User: The target is an HPP family protein from Shewanella.

Target sequence: MPDHTIQIHEIMTPDPICLHKDATVHDAHALMKQVKHLPIIDDDGRLVGVLSHKKIVSTVIHLLNSYGPGVLQRKEKFIHVHEVMESPITRNPYDPASEVIEYFLQNRLSCMPVVDDDMQVKGIVSASDFLTLCHELMLHITPKVDP

Starting nanobody: QVQLVESGGGSVQAGGSLRLSCAASGNVSSLNTMGWFRQAPGKEREGVAALDLGTGKTYYADSVKGRFTVSLDNAKNTVYLQMNSLKPEDTALYYCAAKPKGIVAPPLAPQAYLYWGQGTQVTVSA

In silico complex, binder last:
Amino acid sequence: MPDHTIQIHEIMTPDPICLHKDATVHDAHALMKQVKHLPIIDDDGRLVGVLSHKKIVSTVIHLLNSYGPGVLQRKEKFIHVHEVMESPITRNPYDPASEVIEYFLQNRLSCMPVVDDDMQVKGIVSASDFLTLCHELMLHITPKVDP
Amino acid sequence: QVQLVESGGGSVQAGGSLRLSCAASGNVSSLNTMGWFRQAPGKEREGVAALDLGTGKTYYADSVKGRFTVSLDNAKNTVYLQMNSLKPEDTALYYCAAKPKGIVAPPLAPQAYLYWGQGTQVTVSA
């Protein structure tokens, strides 16, 4: 048995796709097919916000209701992600995984950016990362019956 | 808004060379990076080479370093992939792709690329 606490950097998705704060809602909408949460960064690579799938969808619906579908893509290109992003709740790469999963269970968050002391994005940790960890742990705790 | 058209694929014997071209049209000023990806049957799409349109910096997969060269003709908005010393394992469908400004990701990560060409087949026989 390893004698260490599992740390977030061991399970997180490293080097996530990020958007610069001056990128557009159009860019975010297009990436939504690939990723569910987007860290928003400034010119120095520092995390300044997050943009969730839910927030992108609500923004797109708002634009559709205001302008109709014929001009939607054009309007999305004039709205910067910093205008709609949410304040980030973050973790450090060396935080214990147990503290992070407890936070997910106690709150309605399913994803958090992982940043260093300079707010540089190192990864993203999600509920699915914990499902993957749980699966690996269950395979090692429940011995298979040999034929 | 951005359209990519590949050309230059074909069949060649091992050790041969091919040059792929990718012409970009539409709002090309919105792009940060253009890259080349490939997919062999039954395999996942993988990054081959990429070029940062602002800095000119190039990136290559380890499997093609020293053999492939990506370059840009700004006047024609065309990116080239010069493939030398081709091997049978280079056989794949090759795609041109482009990544908009504002998306920050590893240069050979296909998930960050929003615009894709139709693909051009490269076949390298032993």

Model: All structures and binding outcomes here are predictions, with no experimental measurements behind them.

User: Numbering sequentially along each chain, the first design mutates the binder's leucine 114 to valine and tyrosine 115 to phenylalanine. What happens?

Model: Both sit in the CDR3 loop, where Leu114 rests against target Ala30 and Leu31 and Tyr115 makes no consistent contact. The design is predicted to bind more weakly, so the starting nanobody remains the template. No reliable pose emerges. Valine may be too short to reach that helical patch, but either mutation could be responsible.

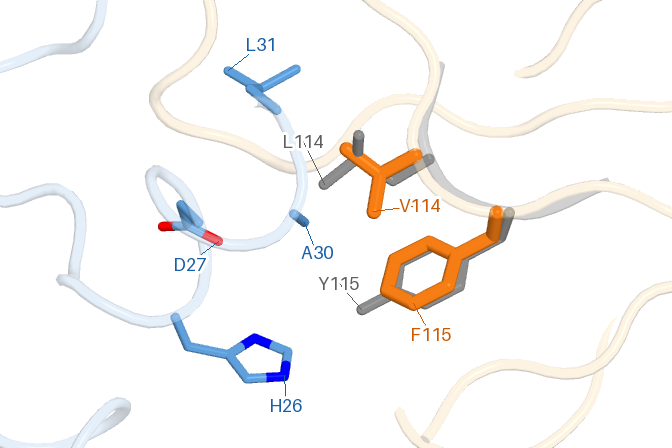
Leucine 114 to valine and tyrosine 115 to phenylalanine, with old side chains gray, new ones orange, and target His26, Asp27, Ala30 and Leu31 blue. Only one of the repeated predictions is pictured each time, with dashes for its possible hydrogen bonds; the text counts only contacts that most of the models share.

User: What about alanine 105 to valine with leucine 114 to isoleucine?

Model: In CDR3, Ala105 touches target Ile17, while Leu114 meets target Ala30 and Leu31. The calculation strongly disfavors the pair, and the template stays. The binder cannot be placed with confidence. Both new side chains branch next to the backbone, which might spoil a close fit, though their effects cannot be separated.

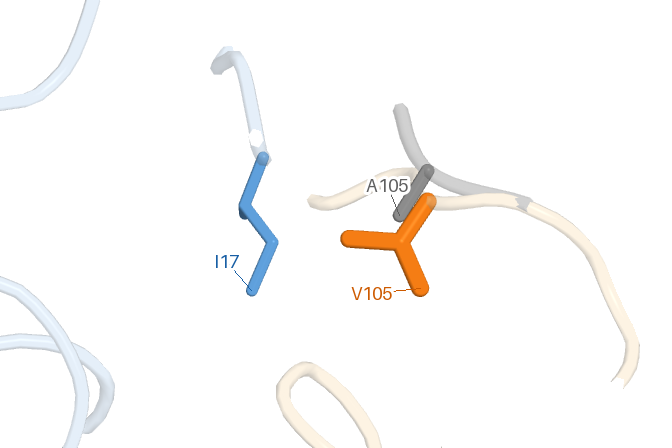
Alanine 105 to valine, overlaid on the template's pose beside target Ile17.

User: And glycine 102 to valine?

Model: Gly102, in CDR3, forms a backbone-to-backbone hydrogen bond with target His20. This design is predicted to bind more tightly and becomes the template. Val102 keeps the bond and adds packing against target Leu19, His20 and Ala23. Its compact hydrophobic side chain probably covers surface that glycine leaves bare.

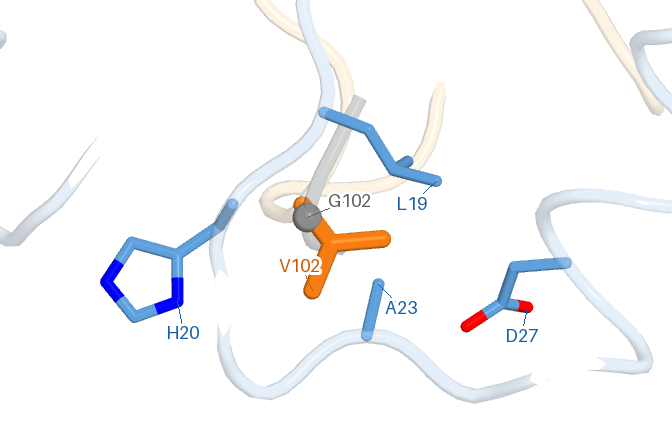
Glycine 102 to valine, with target Leu19, His20, Ala23 and Asp27.

User: How does valine 104 to glutamine fare with glutamine 111 to lysine?

Model: Within CDR3, Val104 hydrogen-bonds backbone to backbone with target Cys18 and touches target Ile41, while Gln111 lies against target Gln34. The modelled interface improves, and both mutations enter the template. Gln104 and Lys111 keep the same partners, so the contacts do not explain the gain, and neither mutation can take sole credit.

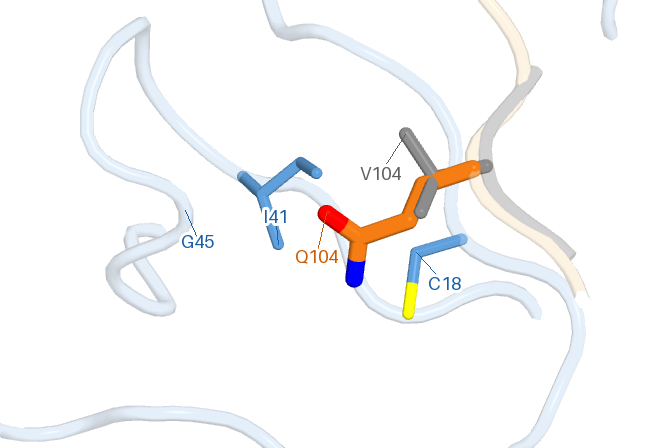
Valine 104 to glutamine, with target Cys18, Ile41 and Gly45.

User: What does proline 106 to aspartate do?

Model: The template's Pro106, in CDR3, sits against target Asp15. The mutation is predicted to destabilize the complex and is dropped. Asp106 has no lasting contact with the target. Losing proline's packing and backbone rigidity is a plausible cause, perhaps compounded by repulsion between the two aspartates.

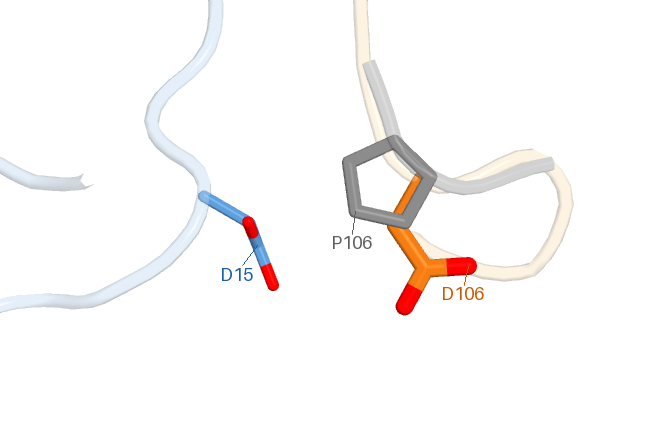
Proline 106 to aspartate, with target Asp15.

User: Suppose the mutation is lysine 111 to leucine?

Model: Lys111 lies against target Gln34. The leucine design is predicted to bind more weakly, so lysine stays. Leu111 still touches that glutamine, leaving no lost contact to blame. A long, flexible side chain with a polar tip may suit this polar neighbor better.

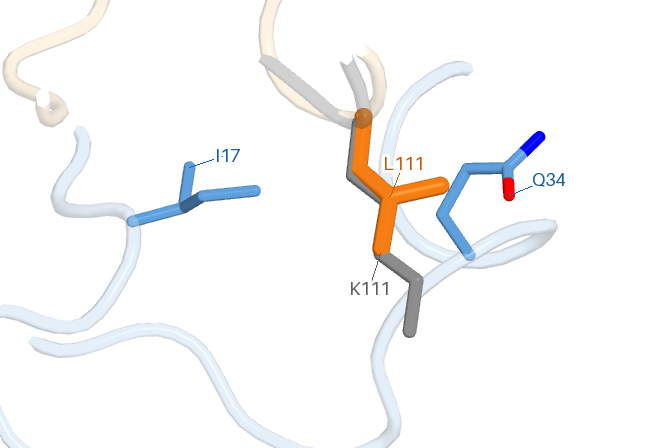
Lysine 111 to leucine, with target Ile17 and Gln34.

User: What happens with leucine 114 to glutamate?

Model: Leu114 covers Ala30 and Leu31 on the target helix. The modelled interface deteriorates sharply, and the template keeps leucine. Glu114 makes no consistent target contact, probably because a charged carboxylate is costly to bury against nonpolar side chains. Unlike the earlier pairs, this design isolates the importance of position 114.

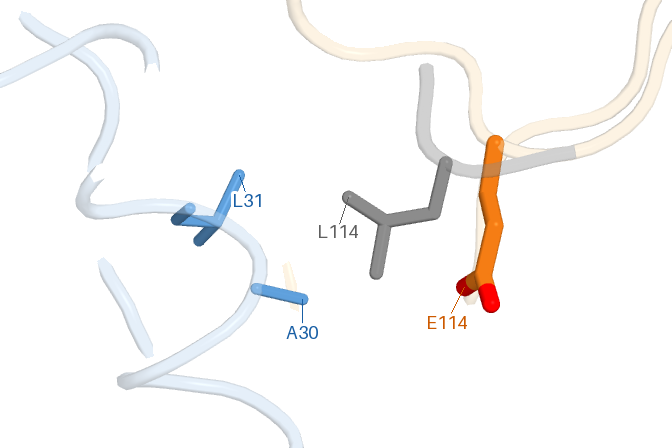
Leucine 114 to glutamate, with target Ala30 and Leu31.

User: And isoleucine 103 to glycine?

Model: Ile103, in CDR3, presses against target Leu31. The mutation is predicted to be severely damaging and is discarded. There is no dependable pose to inspect. Glycine removes the hydrophobic side chain and may also loosen the backbone between binder residues 102 and 104, which both hydrogen-bond to the target.

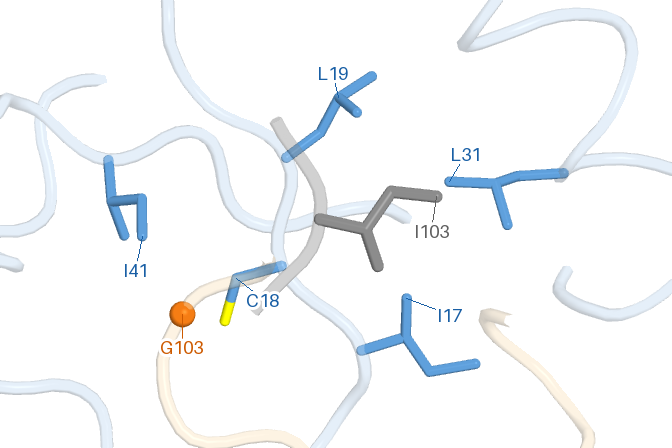
Isoleucine 103 to glycine, overlaid on the template's pose with target Ile17, Cys18, Leu19, Leu31 and Ile41.

User: How about isoleucine 103 to valine?

Model: The starting point is again Ile103 against target Leu31. Valine is predicted to be tolerated, with essentially no change, and the template keeps isoleucine. Val103 only grazes target Ile17, Cys18, Leu19 and Leu31. Its similar branching and hydrophobic character may preserve enough of the loop's shape and fit.

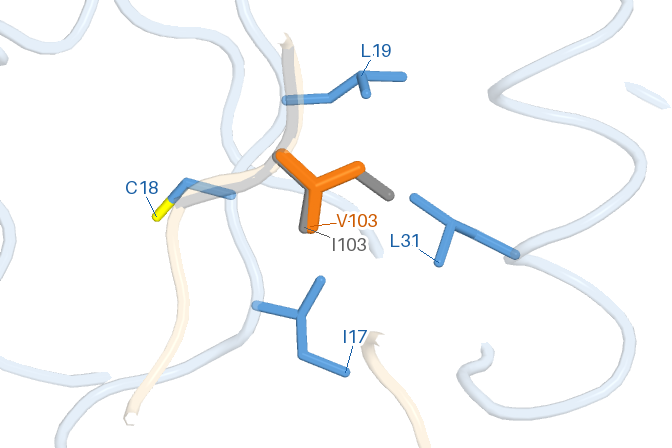
Isoleucine 103 to valine, with target Ile17, Cys18, Leu19 and Leu31.

User: What comes of proline 106 to glycine?

Model: Pro106 rests on target Asp15. Glycine is disfavored by the calculation, so proline remains. Gly106 loses that contact, as aspartate does. Since an uncharged replacement also suffers, the proline ring's packing or stiffness is a likelier shared explanation than charge.

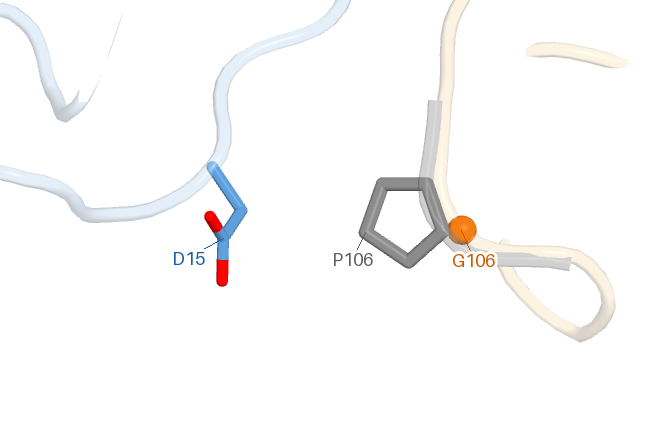
Proline 106 to glycine, with target Asp15.

User: What about alanine 109 to asparagine?

Model: Ala109, in CDR3, has no regular partner on the target. The mutation is predicted to be advantageous and joins the template. Asn109 just brushes target Ile17, which hardly explains the gain. Asparagine might help settle the loop's conformation, but that is conjecture.

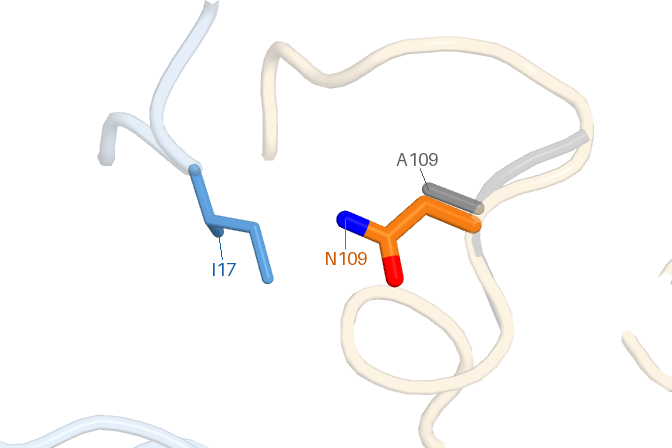
Alanine 109 to asparagine, with target Ile17.

User: How does valine 102 to asparagine do with lysine 111 to asparagine?

Model: Val102 contacts target Leu19, His20 and Ala23 and bonds to the His20 backbone, while Lys111 meets target Gln34. The design is predicted to bind much more weakly, and neither mutation is kept. Asn102 retains the backbone bond and Ala23 contact and gains a hydrogen bond to target Asp27, but loses the packing against Leu19 and His20. Asn111 still meets Gln34. The new bond may not repay the lost packing, although removing the lysine could also contribute.

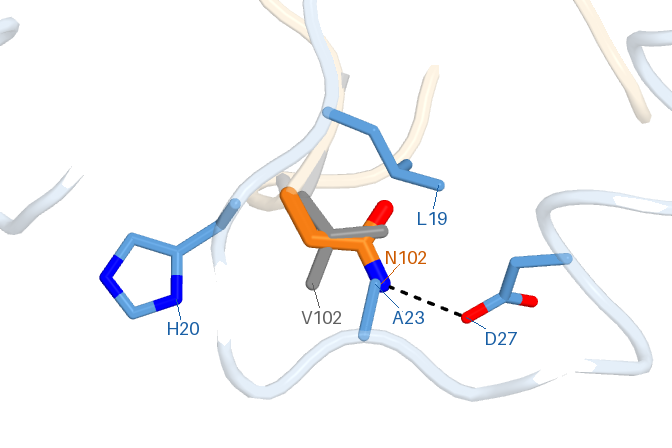
Valine 102 to asparagine, with target Leu19, His20, Ala23 and Asp27.

User: And isoleucine 103 to methionine with leucine 114 to methionine?

Model: Both original residues touch target Leu31, and Leu114 also reaches target Ala30. The pair is predicted to destabilize the complex greatly, leaving the template unchanged. The binder's placement becomes uncertain. This patch may need branched shapes as well as hydrophobicity, though neither methionine is assessed alone.

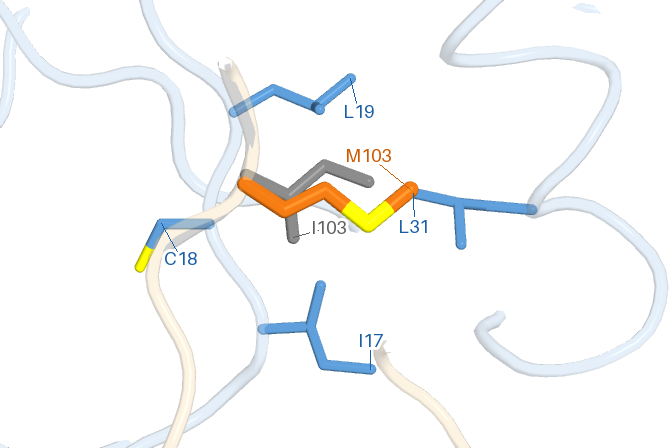
Isoleucine 103 to methionine, with target Ile17, Cys18, Leu19 and Leu31.

User: What does lysine 99 to arginine do?

Model: Lys99, in CDR3, makes no persistent target contact. Predicted binding is about the same, and the template retains lysine. Arg99 does not engage the target either, so exchanging positive side chains here probably alters little.

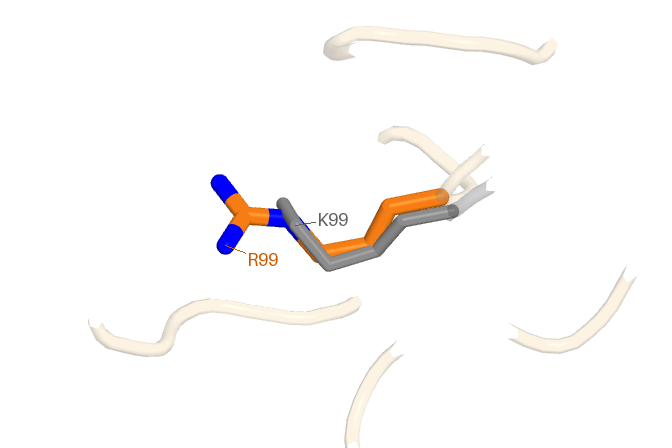
Lysine 99 to arginine, with no target residue near enough to draw.

User: What about aspartate 52 to asparagine?

Model: Asp52 sits in CDR2, without a consistent target partner. The mutation is predicted to be highly damaging, so aspartate stays. Asn52 has no such partner either, and the contacts leave the result unexplained. The negative charge might support the binder's own loop structure.

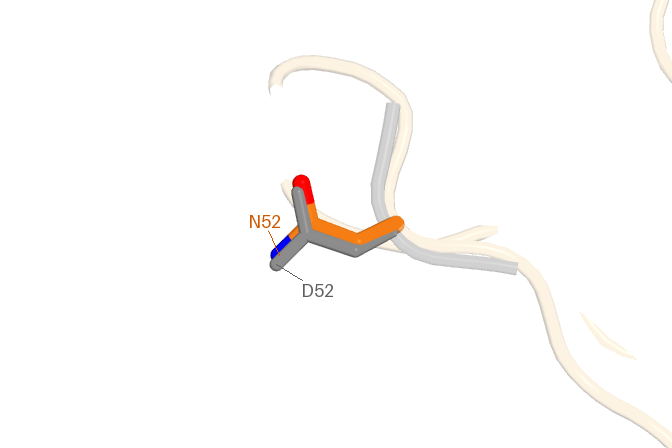
Aspartate 52 to asparagine, with no target residue close enough to show.

User: And glutamine 104 to tyrosine with asparagine 109 to phenylalanine?

Model: Gln104 bonds to the backbone of target Cys18 and touches target Ile41, while Asn109 skims target Ile17. The calculation strongly disfavors this design, and the template stands. Tyr104 keeps both interactions and adds packing against target Cys18 and His20, and Phe109 settles against Ile17. However, binder Pro106 loses its contact with target Asp15. One or both bulky rings may shift the loop, costing more than the added contacts return.

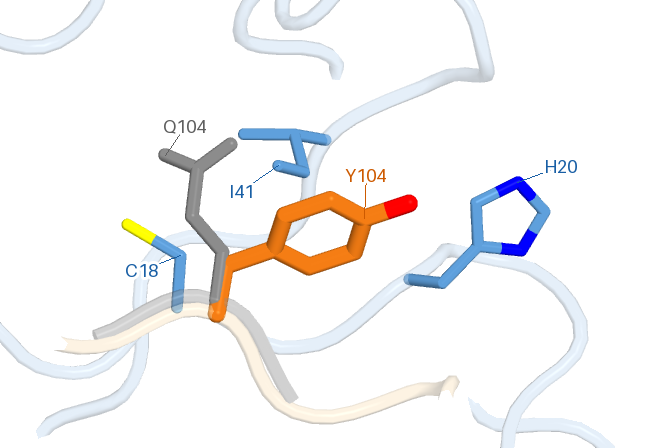
Glutamine 104 to tyrosine, with target Cys18, His20 and Ile41.

User: Which design comes out best overall?

Model: It combines glycine 102 to valine, valine 104 to glutamine, alanine 109 to asparagine and glutamine 111 to lysine. It is predicted to bind far more tightly than the starting nanobody, with a confidently modelled interface.

Final sequence: QVQLVESGGGSVQAGGSLRLSCAASGNVSSLNTMGWFRQAPGKEREGVAALDLGTGKTYYADSVKGRFTVSLDNAKNTVYLQMNSLKPEDTALYYCAAKPKVIQAPPLNPKAYLYWGQGTQVTVSA

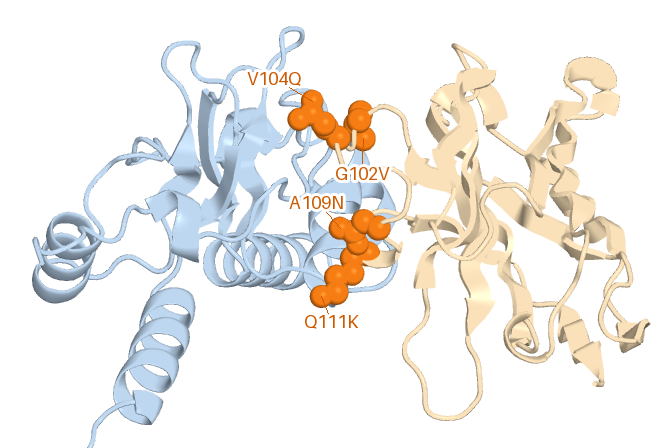
The whole final complex, with the target pale blue, the binder pale orange and side chains that differ from the start as orange spheres.

User: What does this target want from a binder?

Model: The predictions favor a CDR3 that runs along the target loop from Asp15 to His20, with binder positions 102 and 104 making backbone hydrogen bonds to target His20 and Cys18, respectively. Around those bonds, they favor branched hydrophobic side chains: valine at 102 against target Leu19, His20 and Ala23, isoleucine or valine at 103 near target Leu31, and leucine at 114 against target Ala30 and Leu31.

They also favor proline at 106 beside target Asp15, lysine at 111 beside target Gln34, asparagine at 109, and keeping binder Asp52. Binder Gln104 fits against target Ile41, and binder Ala105 and Ala112 against target Ile17, though their individual contributions are not isolated.

The calculation disfavors glycine at 103, glycine or aspartate at 106, leucine at 111 and glutamate at 114. Paired methionines at 103 and 114, asparagines at 102 and 111, and aromatics at 104 and 109 are also predicted to be damaging. Extra contacts appear most useful when the loop's existing fit survives.